# Redesigning a minibinder for a hemerythrin-like protein

The target was a hemerythrin-like domain-containing protein from Planctomycetota.

Target sequence: MNRDESLRWMIDEHHRVDELMRSLRERVAGVPTYHLEHWIPELRSHFDAFRAHMHKHMALEERDGYLAPVVEKRPTLTPEVERLQHEHREFGQLLDGIHRELSILRSEDRLLVRDCCNRINDLLSYIAHHEKDENMLIMFVFTQDMGTKD

Starting binder: DEVDRRAAELVARLRRAVPPDGSSDYARLRRIPPGISLTVRFRAASLYRRAGLPGDEEVVDALLARPR

Modelled complex:
């Protein structure tokens, strides 16, 4: 896969992640007053699908060296790239932790349900900003290559 | 475990930084030590909210702020 195809793939993949996060945010925001016993299994299922997708997404990005061009073109951005790569490890841990909590969550524990939903929202917001940072770094390199090589 | 211990220590520091009346300013919340993992900071945010401590929105925002 050439560089242009890899960049297009990453941007398209971030759009897909955004769609999954939007769906999950809507579900978390719609905590019902009644029938939590049915809602919790649905939340668990949607979160697990998101969690599985995020693990694959991050693994593919790292395997393909997704930010190597940024470091090559602008070595002063190396700390930012390293921070973004480290955040993949932390996202994995947070995703797995929330998954475990959802597996034991009971409908009668409304405070714990609200806490879990708050933590999901916080994580989704953090991931969204993480992906914006990645997109900005990638687009910087892509635009620079398009403008200076001809 | 170790994450829980570190998160409890961080909550204790933040509790001292926010007066009982809930007044706080961002400069005091900037005393969050650098280099604390995101996992510990998320755990601390959960503990702070569940404890019902004052100023939880500002404290959680500071805990989860991205590095510049």
């Amino acid at each position: 896969m050439n560089r242009d195809e890899s960049l297009r793939w990453m941007i398209d993949e971030h759009h897909r992640v955004d769609e999954l996060m939007r769906s999950l945010r809507e579900r978390v925001a719609g905590v019902p007053t009644y029938h939590l016993e049915h809602w919790i299994p649905e939340l668990r299922s949607h979160f697990d699908a998101f969690r599985a997708h995020m693990h694959k997404h991050m693994a593919l990005e790292e395997r393909d060296g997704y930010l190597a061009p940024v470091v090559e073109k602008r070595p002063t951005l190396t700390p930012e790239v390293e921070r973004l790569q480290h955040e993949h490890r932390e996202f994995g841990q947070l995703l797995d932790g929330i998954h475990r909590e959802l597996s034991i969550l009971r409908s009668e524990d409304r405070l714990l349900v609200r806490d879990c939903c708050n933590r999901i929202n916080d994580l989704l917001s953090y991931i969204a900003h993480h992906e914006k940072d990645e997109n900005m770094l990638i687009m910087f390199v892509f635009t620079q290559d398009m403008g200076t090589k001809d | 475990d170790e994450v829980d211990r570190r998160a409890a220590e961080l909550v204790a520091r933040l509790r001292r930084a926010v007066p009982p009346d809930g007044s706080s300013d961002y400069a005091r919340l900037r005393r969050i030590p650098p280099g604390i993992s995101l996992t510990v900071r998320f755990r601390a945010a959960s503990l702070y909210r569940r404890a019902g401590l004052p100023g939880d929105e500002e404290v959680v925002d500071a805990l989860l702020a991205r590095p510049r």

All structures and outcomes here were computed, and none was measured in an experiment.

## Design 1: L64->K

The starting binder was the first incumbent. Its L64, in helix 4, rested against the target's D122. In the presence of L64->K, predicted binding was greatly diminished, and no reliable complex emerged. Lysine might have paired with the aspartate, but leucine's compact, nonpolar shape probably mattered more.

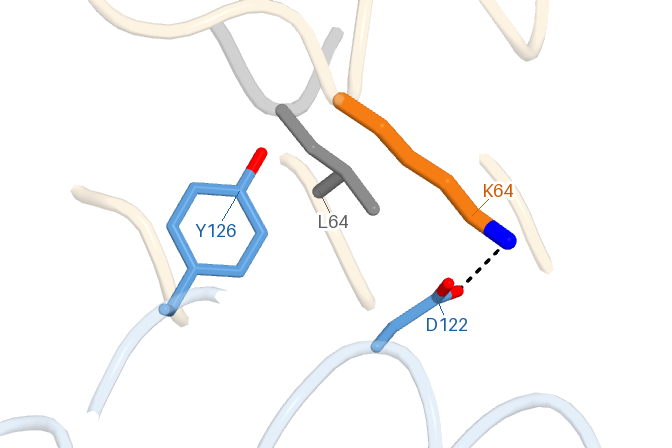
L64->K near the target's D122 and Y126, with the old side chain gray, the new one orange and target residues blue. Each close-up shows one of several predicted models, with close polar atoms joined by dashes; the text counts only contacts that most of the models share.

## Design 2: F42->T

The binder's F42, in helix 3, lay against the target's L94, D122, L123 and Y126. For the F42->T variant, computed affinity declined sharply, and the binder's position became uncertain. Threonine was probably too small and polar to cover this largely hydrophobic patch.

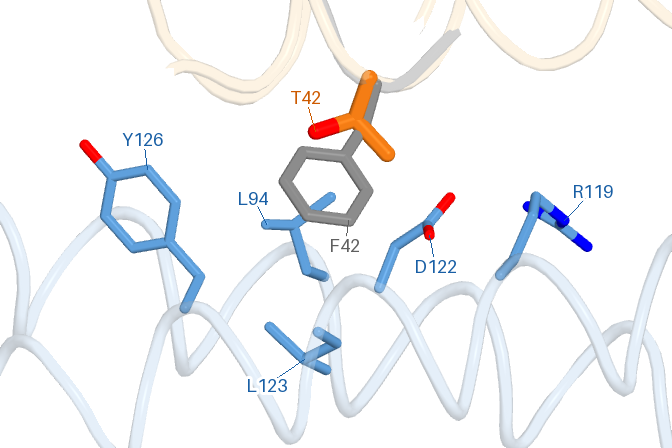
F42->T overlaid on the incumbent's pose, with the target's L94, R119, D122, L123 and Y126.

## Design 3: L38->I, F42->Y and R66->P

Alongside F42, this design changed the binder's L38 and R66. L38, in helix 3, touched the target's E90, F91, L94 and Y126 and made a backbone hydrogen bond to E90. R66, in the tail, formed salt bridges with the target's E87 and D133, lay against Y126, H129 and H130, and sat near the positive R83.

Once these changes were in, predicted affinity was far lower, with no dependable pose. Altered branching, an added hydroxyl or the lost charge could each have been responsible.

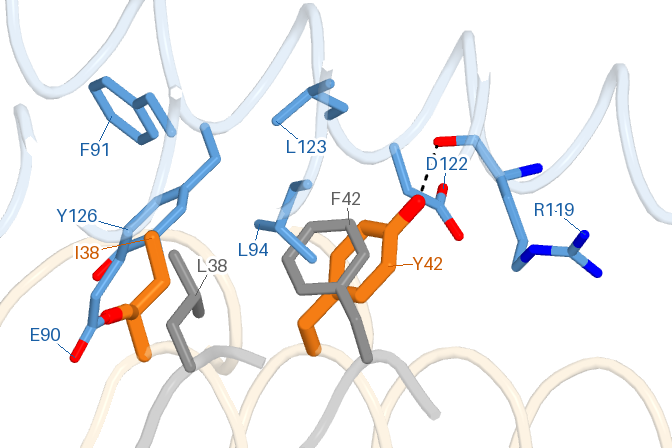
F42->Y and L38->I among target residues including E90, F91, L94, L123 and Y126.

## Design 4: T39->V

The binder's T39, in helix 3, hydrogen-bonded to the target's Q93. Carrying T39->V, the binder was predicted to bind far better and became the incumbent. Valine nestled against the target's Q93 and L94. It has threonine's shape with a methyl replacing the hydroxyl, so nonpolar contact was apparently worth more here than the hydrogen bond.

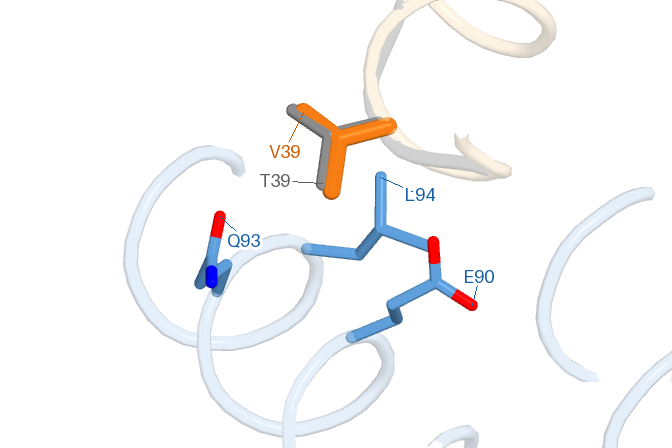
T39->V beside the target's E90, Q93 and L94.

## Design 5: I36->E

The binder's I36, in the loop before helix 3, had no consistent contact with the target. With I36->E, modelled binding appeared enhanced, and this design took over as incumbent. Glutamate made no lasting contact either, so the interface did not explain the gain.

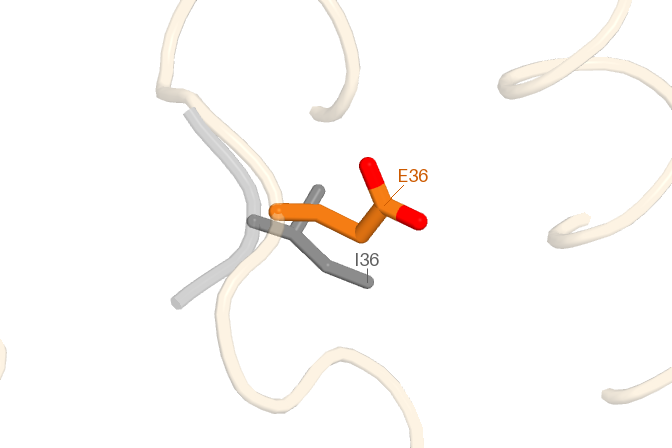
I36->E, with no target residue close enough to draw.

## Design 6: L38->P

Here the binder's L38, which met the target's E90, F91, L94 and Y126, was changed alone. For the L38->P variant, predicted affinity fell steeply, and no convincing complex formed. Proline lacks both leucine's reach and a backbone NH, so it probably compromised the packing and the hydrogen bond to E90.

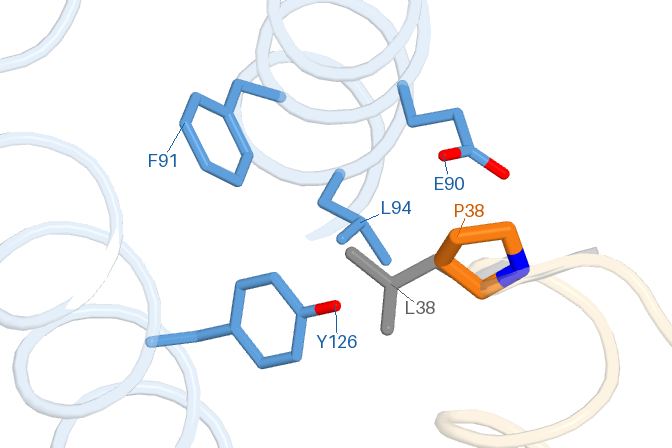
L38->P overlaid on the incumbent's pose, with the target's E90, F91, L94 and Y126.

## Design 7: P33->V

The binder's P33, in helix 2, did not regularly touch the target. Once P33->V was in the sequence, computed affinity was about the same. Valine also stayed off the interface, which likely explained the tolerance. The incumbent kept its proline.

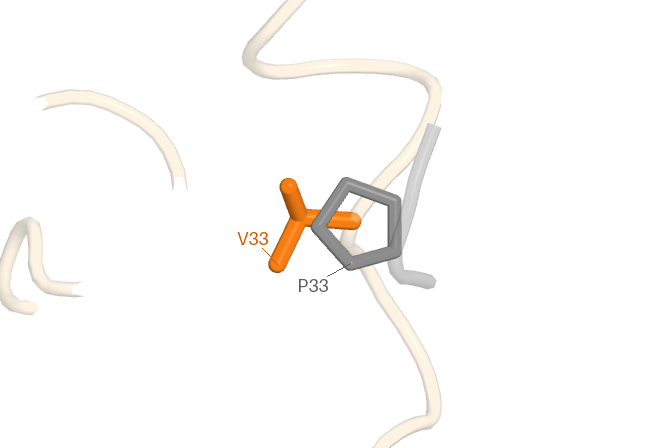
P33->V, with no target residue within drawing range.

## Design 8: F42->M, R50->K and R66->V

In the incumbent, F42 touched the target's L94, D122 and L123, R50 in helix 3 leaned on D115, and R66 bridged E87 and D133. Carrying all three changes, the binder was expected to bind far worse and could not be placed reliably. Losing the ring or the tail's salt bridges could have hurt, but no change could be singled out.

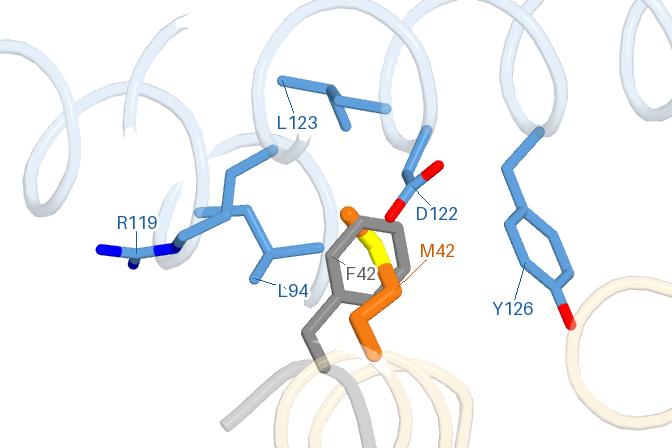
F42->M facing the target's L94, R119, D122, L123 and Y126.

## Design 9: V39->A, R50->E and R66->Q

The binder's V39 contacted the target's Q93 and L94, while R50 met D115 and R66 paired with E87 and D133. With these changes, predicted binding was much diminished, and the pose was unresolved. Alanine offered less surface, glutamate risked repelling D115, and glutamine could not form salt bridges. Any of these might have contributed.

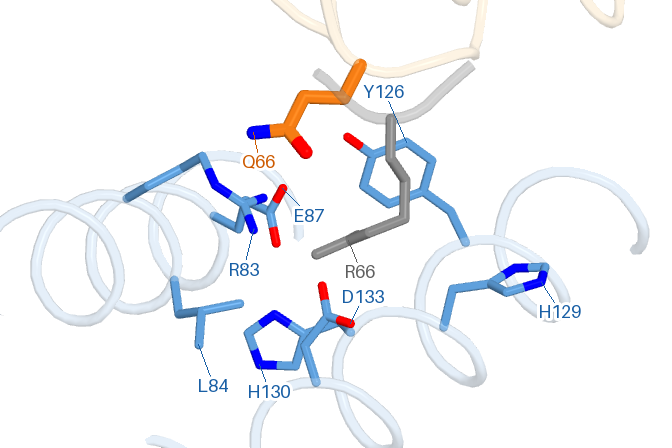
R66->Q overlaid on the incumbent's pose, with target residues including R83, E87, Y126, H129 and D133.

## Design 10: V39->S

This time the binder's V39, against the target's Q93 and L94, was the only residue changed. For the V39->S variant, modelled affinity declined. Serine only grazed the target's E90, Q93 and L94, consistent with a site that favored nonpolar bulk over a hydroxyl.

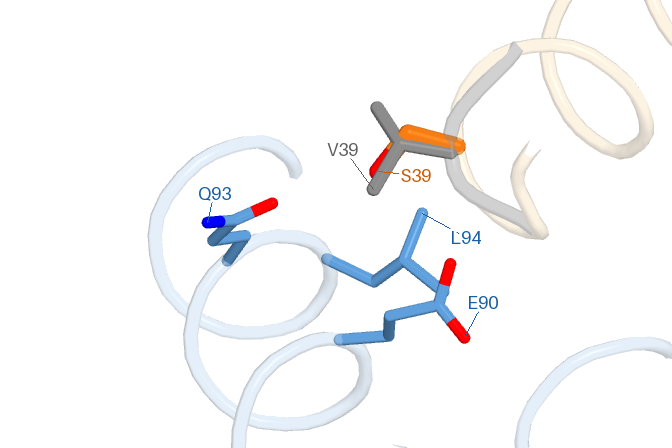
V39->S next to the target's E90, Q93 and L94.

## Design 11: F42->L

The binder's F42 covered the target's L94, D122 and L123. Once F42->L was in place, predicted affinity was far lower. Leucine kept L94 and D122 but no longer reached L123. The binder's R41 and L64 gained contact with the target's Y126, R41 through a hydrogen bond as well as packing, without making up the loss. Hydrophobicity alone was apparently not enough at position 42.

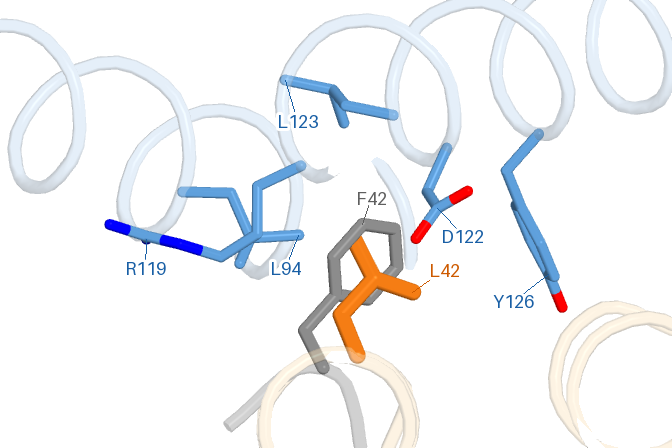
F42->L with the target's L94, R119, D122, L123 and Y126.

## Design 12: V39->E

The binder's V39 again started out against the target's Q93 and L94. Carrying V39->E, the binder was predicted to bind far worse than the incumbent, with no trustworthy pose. A negative charge was probably unwelcome beside the target's nonpolar L94 and acidic E90.

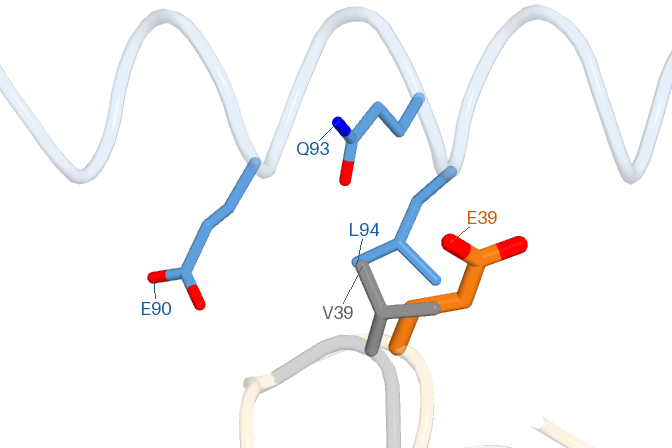
V39->E near the target's E90, Q93 and L94.

## Design 13: R68->Y

R68, the binder's last residue, had no persistent target contact. In the presence of R68->Y, computed binding appeared essentially unaffected. Tyrosine found no stable partner either, although the binder's V39 picked up contact with the target's E90. The change was not kept.

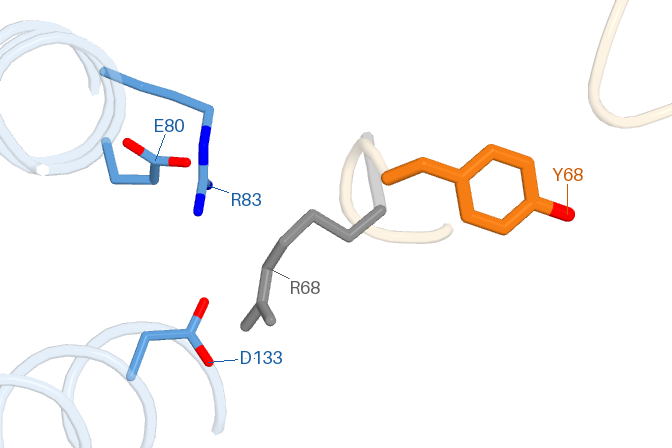
R68->Y with the target's E80, R83 and D133.

## Design 14: P67->L

The binder's P67, in the tail, rested on the target's R83. For the P67->L variant, predicted affinity dropped heavily, and no clear binding position remained. Proline's rigidity may have held the neighboring R66 in place for its salt bridges.

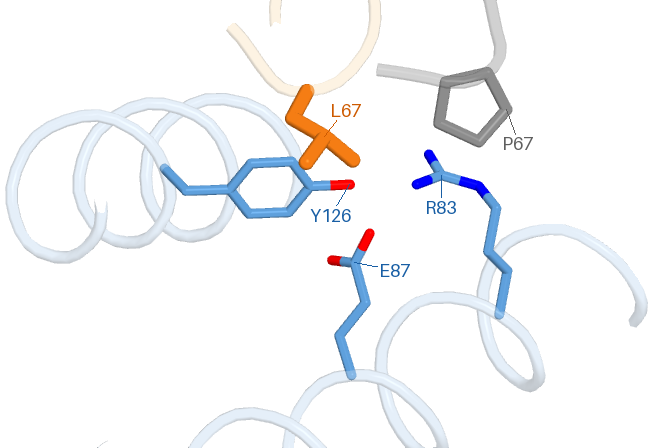
P67->L overlaid on the incumbent's pose, with the target's R83, E87 and Y126.

## Design 15: F42->W

This change enlarged the binder's F42, which sat on the target's L94, D122 and L123. Once F42->W was in the sequence, expected affinity was much lower, and the complex was poorly defined. Since both smaller and larger side chains had fared badly, the site probably required a close match to phenylalanine's size and shape.

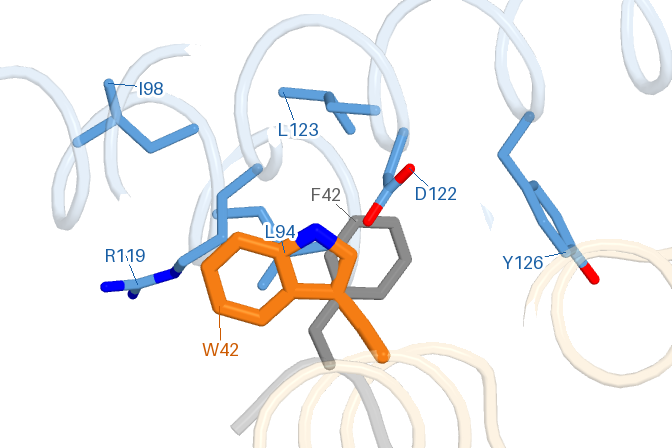
F42->W among the target's L94, I98, R119, D122, L123 and Y126.

## Design 16: P34->D, R43->E and D61->R

The binder's P34 (loop), R43 (helix 3) and D61 (helix 4) all lacked consistent target contacts in the incumbent, though R43 had been near the target's R119 in the starting design. Carrying these changes, the binder was predicted to bind better and became the incumbent.

E43 formed a salt bridge with R119, while D34 and R61 stayed off the interface. The binder's S46 went from packing against R119 to hydrogen-bonding with it, and V39 gained contact with the target's E90. The new charge pair was a plausible reason for the gain, but no change was tested alone.

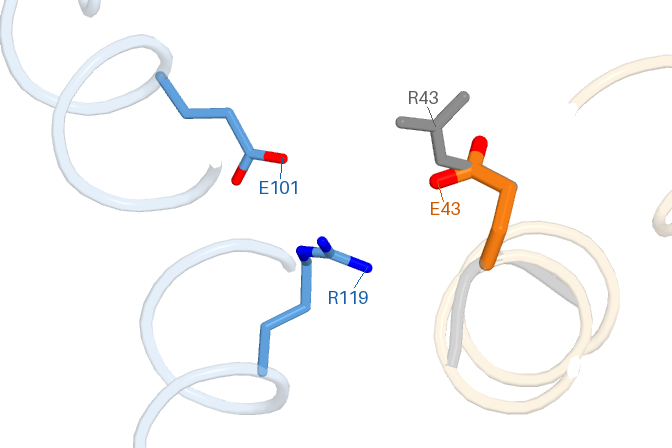
R43->E with the target's E101 and R119.

## The final binder

Design 16 was the best overall, carrying P34->D, I36->E, T39->V, R43->E and D61->R. It was predicted to bind far better than the starting binder, with a confidently modelled interface.

Final sequence: DEVDRRAAELVARLRRAVPPDGSSDYARLRRIPDGESLVVRFEAASLYRRAGLPGDEEVVRALLARPR

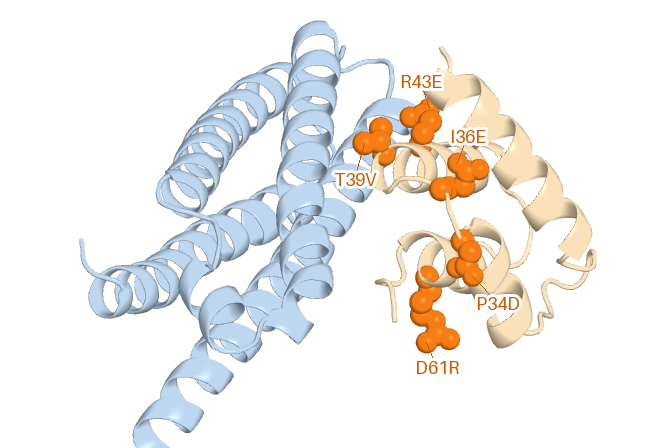
The final complex, with the target pale blue, the binder pale orange and side chains that differ from the start as orange spheres.

## What this target wants

The predictions favored a nonpolar core on the binder's helix 3, gathered around the target's L94: leucine at 38, valine at 39 and phenylalanine at 42. They disfavored proline at 38, polar or acidic residues at 39, and smaller or larger side chains at 42.

Around that core, the best model matched charges. The binder's E43 paired with the target's R119, R49 with D122, R50 with D115, and R66 with E87 and D133, while S46 hydrogen-bonded to D115 and R119. None of these binder positions was changed alone, so their individual worth remained uncertain.

Near the binder's C-terminus, the predictions favored keeping L64 against the target's D122 and P67 against R83, and avoiding lysine at 64 and leucine at 67.